# Changes to a nanobody against a fumarylacetoacetase-like protein

The target was a fumarylacetoacetase-like C-terminal domain-containing protein from Bacillaceae.

Target sequence: MNVQLRLAGVRGMIEAEAAPQSGTVRWHGRMHRMEELEWAAPVGGAMYGVAWNDRLEWERCFERMHQPPYRKPPEGPVLYMKPANTINAHRRPVFLPPGVNELRAVPALGLVIGRTAARVQPGRALDYVDGYTIVNDFSIPHEQRYRPAVKEQARDGFAPVGPWIVPKREAPPLSALSVRVYVNGLLVQQAGAGRFRRPVEQWLADVTDFMTLYPGDVLFFGWPADAPLAAAGDVVRVEIEGVGVLENRLAREEGGEER

Starting nanobody, numbered sequentially along the chain: EVQLQESGGGLVQAGGSLRLSCAASGSTSSIYSMGWYRQAPGKQREVVAVINNEGDIYYVDSVKGRFTISRDNAKNTVYLQMNSLKPEDTAVYYCNVRLGVSARYQEWGKGTLVTVSS

Predicted starting complex, target first:
């Protein structure tokens, strides 16, 4: 399948033919083993996550949403950001800060914006999307409810994105997408688009009703319910059928660094 | 609440063999997987081998064909048979279990030292 990818130390986007079953990519007539490449994130724009789109998470928290201080469930989109320092790539390490023994790893589908998107109609939403990628949204486990959990969510490298962008015409229908998460090669989470409270096309319309998305921005949709925790030495792999495989190893920050 | 008891570490010559074992006790019905990690001096901790309740097994590439993980479900004990040992295998080996829904929670053993001399 044809994909768009970036490599560390190489300027620009590479158009390549991926053979995920063989673990290879081809470009400029040469075959490369994916495991021998130094990957870079295929995106560089703003990254927005859509909160409360996971039906299972929503159902588990529904009673609490009717309690003070909220009094009722959110009626419109709730977004959060992963700042630029969090962007990381396929097969790059994710570092646990000192004193942190585990991270939460939330798999997500990423929509890569290809055209300036403002007030888009749901039926035309995918016209503004270049393609799809995978996000693994790492955070320090926390119970923050009343303020943004920046220290927990916005650590360097906590948002791996990749391995590549699959053009939308090459991907399966979004309604048929499935995700599998493996820790150390063993399946720990399985979900699909059936867990989304709304189709992603509708979310793109809802978000762009009040804000503009620009080329290179990513709107991503996670499956947080039952997302695994991972510790130093774990290898976390997110597989979205028809999109790709995003994999990262967890490690401790080296000694000699402050923090 | 799971407690882990490790045994079987020691000093061995290159090319030799060792067998590690780790027994789990306490609330063991929630265990999803059992496995081994290692940490060599000055190195990052890495996964070595993991086995789940269904018998699915994972090995890191550097030990495939040399190490064998197995599990005795009746005893809640995991074993690591280490053959053809190399000096690079020298590390503290930690037992690990994953528990609960989606294997979210982990417990760790205290570690057992394996030293492979050249």
């Amino acid at each position: 399948m044809n994909v768009q990818l970036r490599l560390a130390g190489v300027r620009g986007m590479i158009e390549a033919e991926a053979a995920p079953q063989s673990g290879t990519v081809r470009w400029h007539g040469r075959m490369h083993r994916m495991e021998e490449l130094e990957w870079a994130a295929p995106v560089g724009g703003a990254m927005y996550g859509v909160a409360w789109n996971d039906r299972l998470e929503w159902e588990r928290c529904f009673e609490r949403m009717h309690q003070p201080p909220y009094r009722k469930p959110p009626e419109g989109p709730v977004l959060y950001m992963k700042p630029a320092n969090t962007i990381n790539a396929h097969r790059r390490p994710v570092f646990l800060p000192p004193g942190v023994n585990e991270l939460r790893a939330v798999p997500a589908l990423g929509l890569v914006i290809g055209r300036t998107a403002a007030r888009v109609q749901p039926g035309r939403a995918l016209d503004y999307v270049d393609g799809y990628t995978i996000v693994n949204d790492f955070s320090i486990p926390h119970e923050q409810r009343y303020r943004p959990a920046v220290k927990e969510q916005a650590r360097d490298g906590f948002a791996p994105v990749g391995p590549w962008i699959v053009p939308k015409r090459e991907a399966p229908p979004l309604s048929a997408l499935s995700v599998r998460v493996y820790v150390n090669g063993l399946l720990v989470q399985q979900a699909g688009a059936g867990r989304f409270r709304r189709p992603v096309e509708q979310w793109l319309a809802d978000v762009t009703d009040f804000m503009t998305l620009y080329p290179g921005d990513v709107l991503f949709f996670g499956w947080p319910a039952d997302a695994p925790l991972a510790a130093a030495g774990d290898v976390v792999r997110v597989e979205i059928e028809g999109v790709g495989v995003l994999e990262n190893r967890l490690a401790r920050e080296e000694g000699g660094e402050e923090r | 609440e799971v407690q882990l008891q490790e045994s079987g570490g020691g000093l061995v010559q290159a090319g030799g063999s060792l067998r590690l074992s780790c027994a789990a006790s306490g609330s063991t019905s929630s265990i999803y997987s059992m496995g081994w990690y290692r940490q060599a001096p000055g190195k990052q901790r890495e996964v070595v081998a993991v086995i789940n309740n269904e018998g699915d097994i994972y090995y890191v590439d550097s030990v495939k064909g040399r190490f064998t993980i197995s599990r005795d479900n009746a005893k809640n004990t995991v074993y690591l048979q280490m053959n053809s040992l190399k000096p690079e295998d020298t590390a503290v080996y930690y037992c690990n279990v994953r528990l609960g829904v989606s294997a979210r929670y982990q417990e760790w053993g205290k570690g057992t030292l394996v030293t492979v001399s050249s």

The structures were computed, and every effect on binding is likewise a prediction rather than a measurement.

1. With Y32H in CDR1 and V101P in CDR3, predicted binding was essentially unaffected. The nanobody's Tyr32 had hydrogen-bonded to the backbone of target Leu187, a residue the shorter histidine only grazed. Proline gave up Val101's faint contact with target Asp226. Neither loss seemed to cost much, and the starting design remained the baseline.

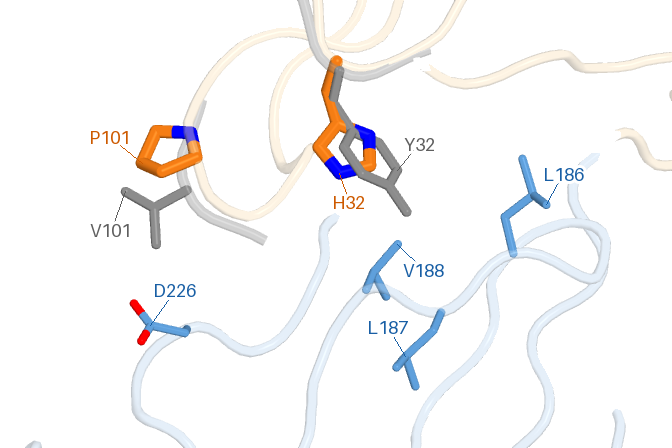
Y32H and V101P near target Leu187 and Asp226, with old side chains in gray, new ones in orange and target residues in blue. Here and below, any dashes link polar atoms that lie close in one sampled model; the discussion ignores those that don't recur across predictions.

2. Per the model, binding after R98M and Q106W, both in CDR3, fell below the baseline. Arg98 had formed a salt bridge with target Asp234, bonded to the target's Leu229 backbone and rested against its Val183. Gln106 had hydrogen-bonded to the same aspartate. The mutant could not be placed reliably, but replacing two polar partners of a carboxylate with hydrophobic residues was a plausible cause.

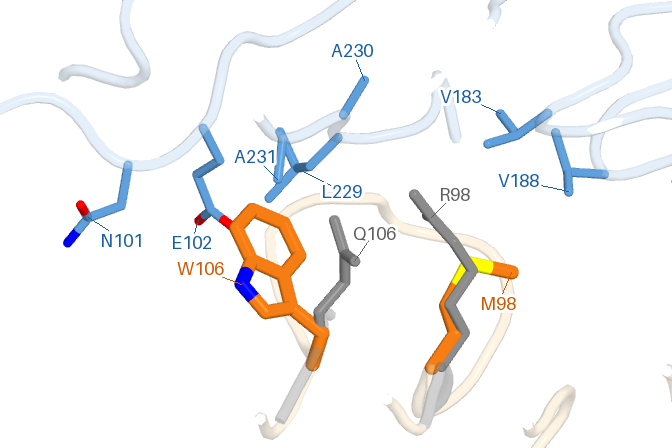
R98M and Q106W laid onto the baseline pose, near target Glu102, Val183 and Leu229.

3. As a result of D56S in CDR2 and R98G in CDR3, predicted affinity decreased sharply. No dependable binding mode emerged. Asp56 had only brushed target Leu186, so suspicion fell mainly on the glycine, which could not replace the salt bridge to target Asp234 and may have loosened the loop.

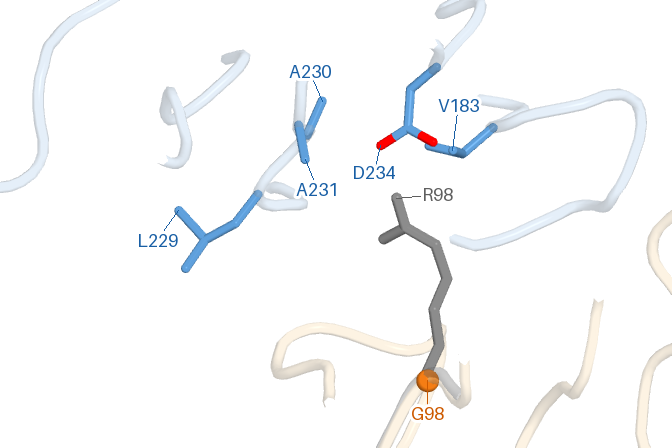
R98G laid onto the baseline pose, near target Val183, Leu229 and Asp234.

4. I57M in CDR2 and A103F in CDR3 amounted to a predicted upgrade in binding. Ala103 had scarcely reached target Val188, whereas phenylalanine lay against both Val183 and Val188 on the target's strands. Met57, like the isoleucine, only skimmed target Leu186, so covering the hydrophobic valines was the likelier benefit. Nearby, the nanobody's Ser102 traded its bond to the target's Val188 backbone for a backbone pairing with target Leu229, while Arg98 lost its own bond to that leucine. This mutant became the baseline.

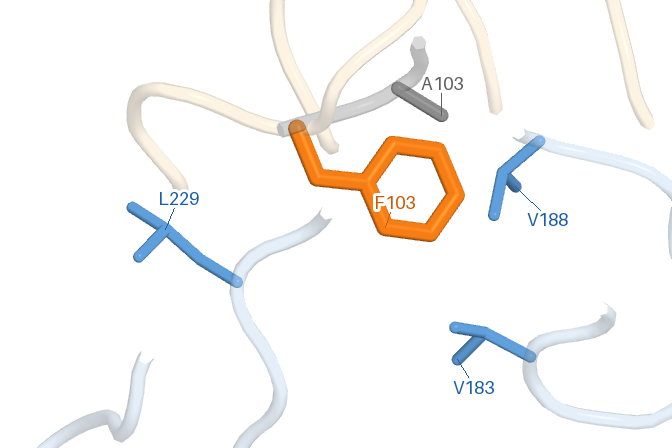
A103F beside target Val183, Val188 and Leu229.

5. Carrying V50A in CDR2 and Q106T in CDR3, the modelled complex appeared far more stable than the baseline. Gln106 by then only grazed target Asn101, Glu102 and Ala231, while the shorter threonine made a hydrogen bond to Glu102. Val50 had sat against target Asn184 and Leu186, and alanine kept just a light touch on the leucine. The new bond, relief of crowding, or both could have helped. Both changes were carried forward.

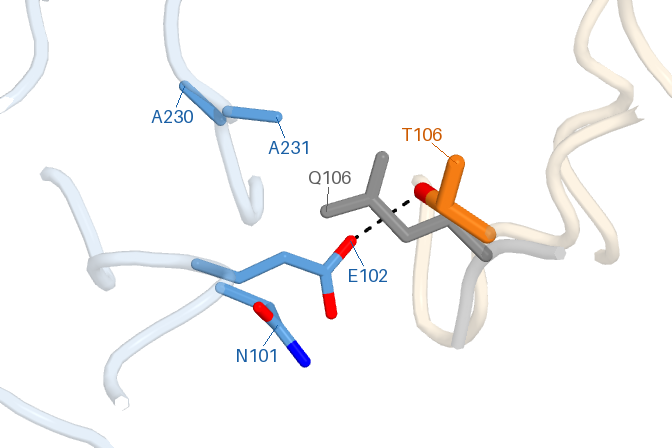
Q106T beside target Asn101, Glu102, Ala230 and Ala231.

6. With I31F in CDR1 and Y105S in CDR3, predicted binding improved. Position 31 made no lasting target contact before or after. Tyr105 had none in this baseline either, but Ser105 hydrogen-bonded through its backbone to target Glu102, and the nanobody's Ser102 and Arg104 settled against target Leu229. The smaller residue may have let CDR3 sit closer. This mutant took over as the baseline.

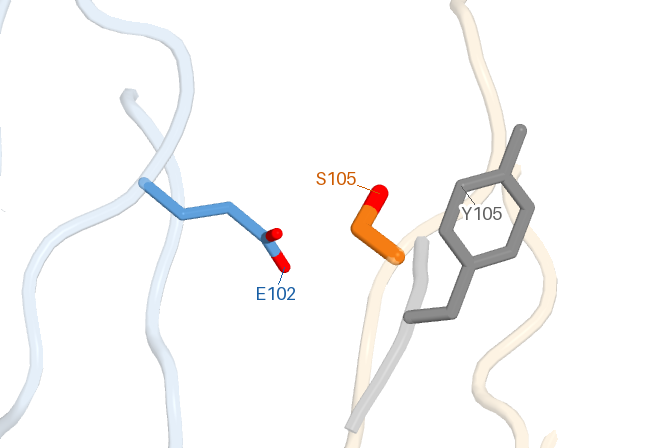
Y105S near target Glu102, with the earlier nanobody laid onto the new pose.

7. Per the model, binding after the CDR3 changes R98S and S102E dropped far below the baseline. Ser98 lost the salt bridge to target Asp234, and Glu102 of the nanobody merely brushed target Leu229, where serine had paired backbones. Phe103 also left both target valines. The nanobody's Arg104 picked up a salt bridge to Asp234, apparently without making up for the disrupted loop.

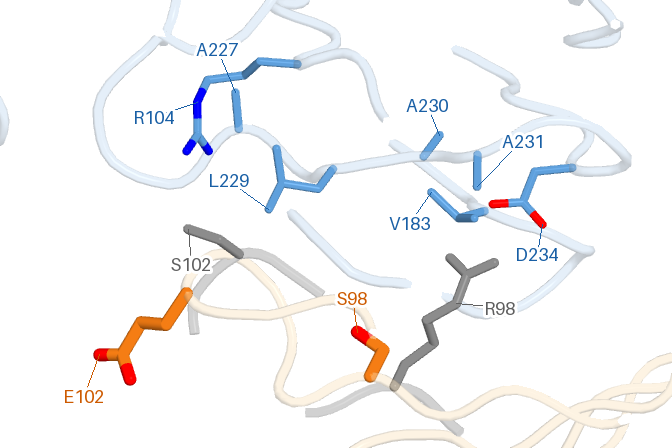
R98S and S102E among target Val183, Leu229 and Asp234.

8. As a result of M57W and Y58S in CDR2, computed affinity decreased steeply. Tryptophan, despite its bulk, touched target Leu186 as lightly as methionine had. Tyr58 had covered the target's Asn184–Gly185 turn, but serine reached only the glycine. Farther away, CDR3 lost its packing against target Leu229, and framework Arg45 came near the like-charged target Arg252. Losing a flat ring over the turn probably contributed.

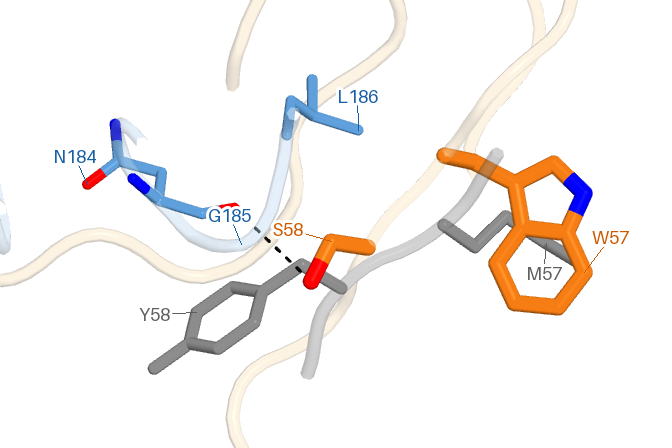
M57W and Y58S beside target Asn184, Gly185 and Leu186.

9. F103Y and S105N in CDR3 amounted to a large downgrade in predicted binding. The nanobody adopted a different pose. Tyr103 kept target Val183 but left Val188, instead meeting the target's Asn184 and Leu186 and pairing backbones with its Leu229. Asn105 lost the bond to target Glu102. The added hydroxyl may have suited the valine patch poorly, though either change could have driven the shift.

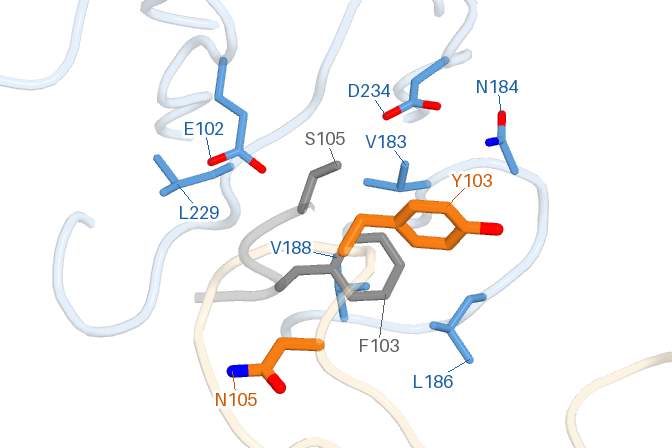
F103Y and S105N among target Glu102, Val183, Leu186, Val188 and Leu229.

10. Carrying S102T and S105R in CDR3, the modelled complex appeared less stable than the baseline. Thr102 preserved the backbone pairing with target Leu229 but leaned on target Asp226 instead of the leucine. Arg105 lost serine's backbone bond to target Glu102 and found no stable partner, despite its complementary charge. Ala50, which had come to rest against target Leu186 in the baseline, also slipped away.

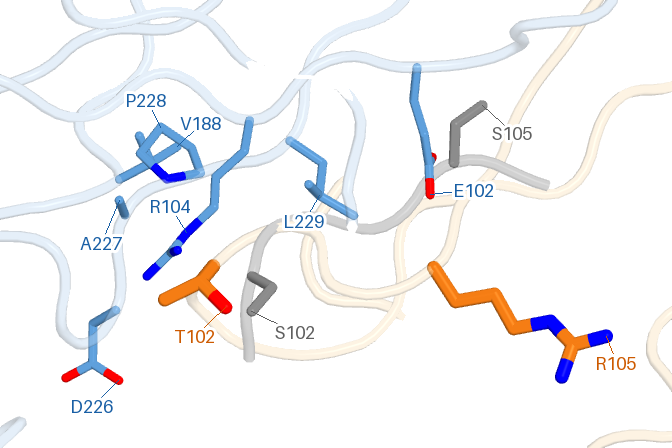
S102T and S105R near target Glu102, Asp226 and Leu229.

11. With R98K and F103G in CDR3, predicted binding suffered badly. Lysine kept the salt bridge to target Asp234, but glycine abandoned target Val183 and Val188. The nanobody's Ser102 and Arg104 also lost their hold on target Leu229, and that arginine approached the target's own Arg104. Keeping the charge at 98 was not enough, and the missing ring seemed the likelier problem.

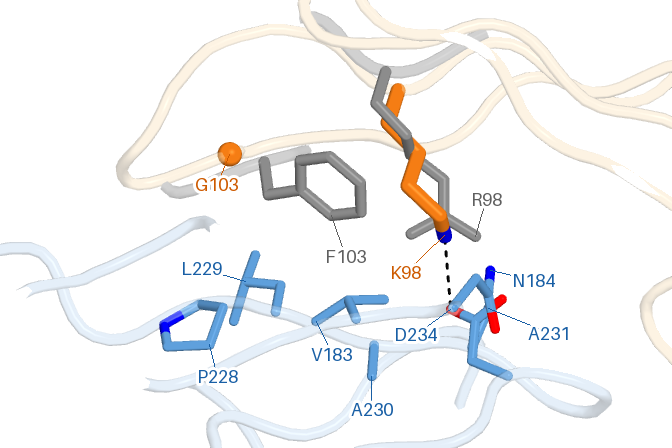
R98K and F103G near target Val183, Leu229 and Asp234.

12. Per the model, binding after Y32R in CDR1 and S105D in CDR3 moved far below the baseline. The old residues had bonded to the target's Leu187 backbone and Glu102, respectively. Aspartate may have repelled that glutamate, but the mutant's placement was too uncertain to establish a cause.

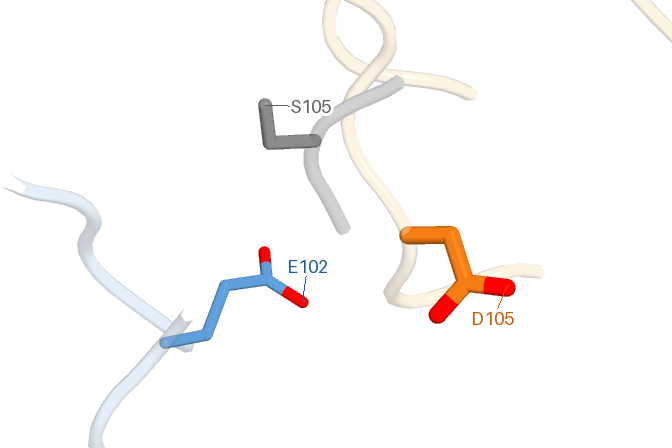
S105D laid onto the baseline pose, near target Glu102.

13. As a result of S33N in CDR1 and R104I in CDR3, predicted affinity decreased greatly. Position 33 only skimmed target Leu186 either way. The nanobody's Arg104 had lain against target Leu229, which isoleucine hardly reached, suggesting that length mattered more than hydrophobicity. Its Ser102 shifted toward target Asp226, while Ala50 and Asn52 came off target Leu186, so a disturbance from Asn33 was also possible.

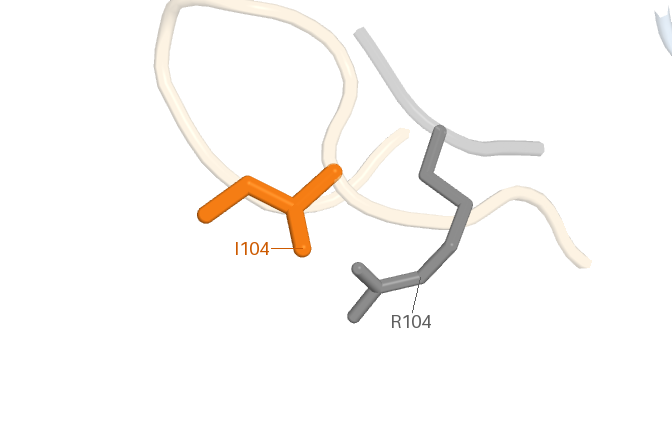
R104I with the earlier nanobody laid onto the new pose and no target residue near enough to draw.

14. F103L and S105Y in CDR3 amounted to a predicted downgrade in binding. Leucine still covered target Val183 and Val188. Restoring Tyr105, however, came with loss of the bond to target Glu102, and the nanobody's Ser102 and Ala50 no longer nestled against target Leu229 and Leu186. This fitted a preference for serine at 105, without ruling out a cost from leucine.

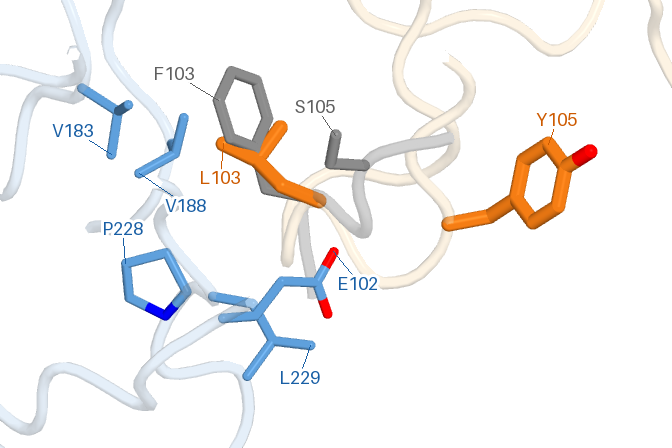
F103L and S105Y near target Glu102, Val183, Val188 and Leu229.

15. Carrying Y32M in CDR1 and A50L in CDR2, the modelled complex appeared far less stable than the baseline. It had no trustworthy pose. Methionine lacked tyrosine's hydroxyl for bonding to the target's Leu187 backbone, but losing that bond had been tolerated in the first mutant. Crowding by Leu50, where alanine had fitted against target Leu186, was therefore a reasonable guess.

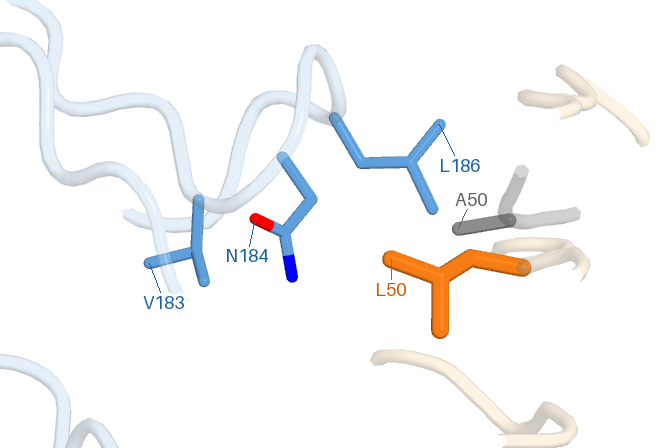
A50L beside target Val183, Asn184 and Leu186.

The best design was the sixth mutant, which carried I31F, V50A, I57M, A103F, Y105S and Q106T. It was predicted to bind far better than the start, with a confidently modelled interface.

Final sequence: EVQLQESGGGLVQAGGSLRLSCAASGSTSSFYSMGWYRQAPGKQREVVAAINNEGDMYYVDSVKGRFTISRDNAKNTVYLQMNSLKPEDTAVYYCNVRLGVSFRSTEWGKGTLVTVSS

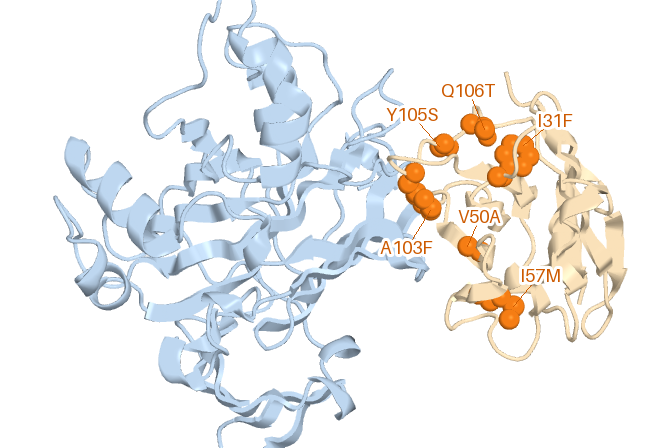
The whole final complex, with the target in pale blue, the nanobody in pale orange and side chains that differ from the start as orange spheres.

The predictions favored a CDR3 with arginine at 98 facing target Asp234, phenylalanine at 103 over target Val183 and Val188, and a long side chain at 104 along target Leu229. They preferred serines at 102 and 105, whose backbones bonded to target Leu229 and Glu102, respectively. In CDR2 they favored tyrosine at 58 over the target's Asn184–Gly185 turn and a small residue at 50, whose benefit was seen together with threonine at 106. Framework Tyr37, Gln44, Arg45 and Val47, never varied, supplied hydrogen bonds to the target in both the starting and final designs.

Because changes came in pairs, each single-position preference remained an inference. With that caution, the predictions argued against removing the charge at 98, stripping the ring from 58 or 103, adding a hydroxyl at 103, and putting larger or charged residues at 102 and 105 or a bulky one at 50.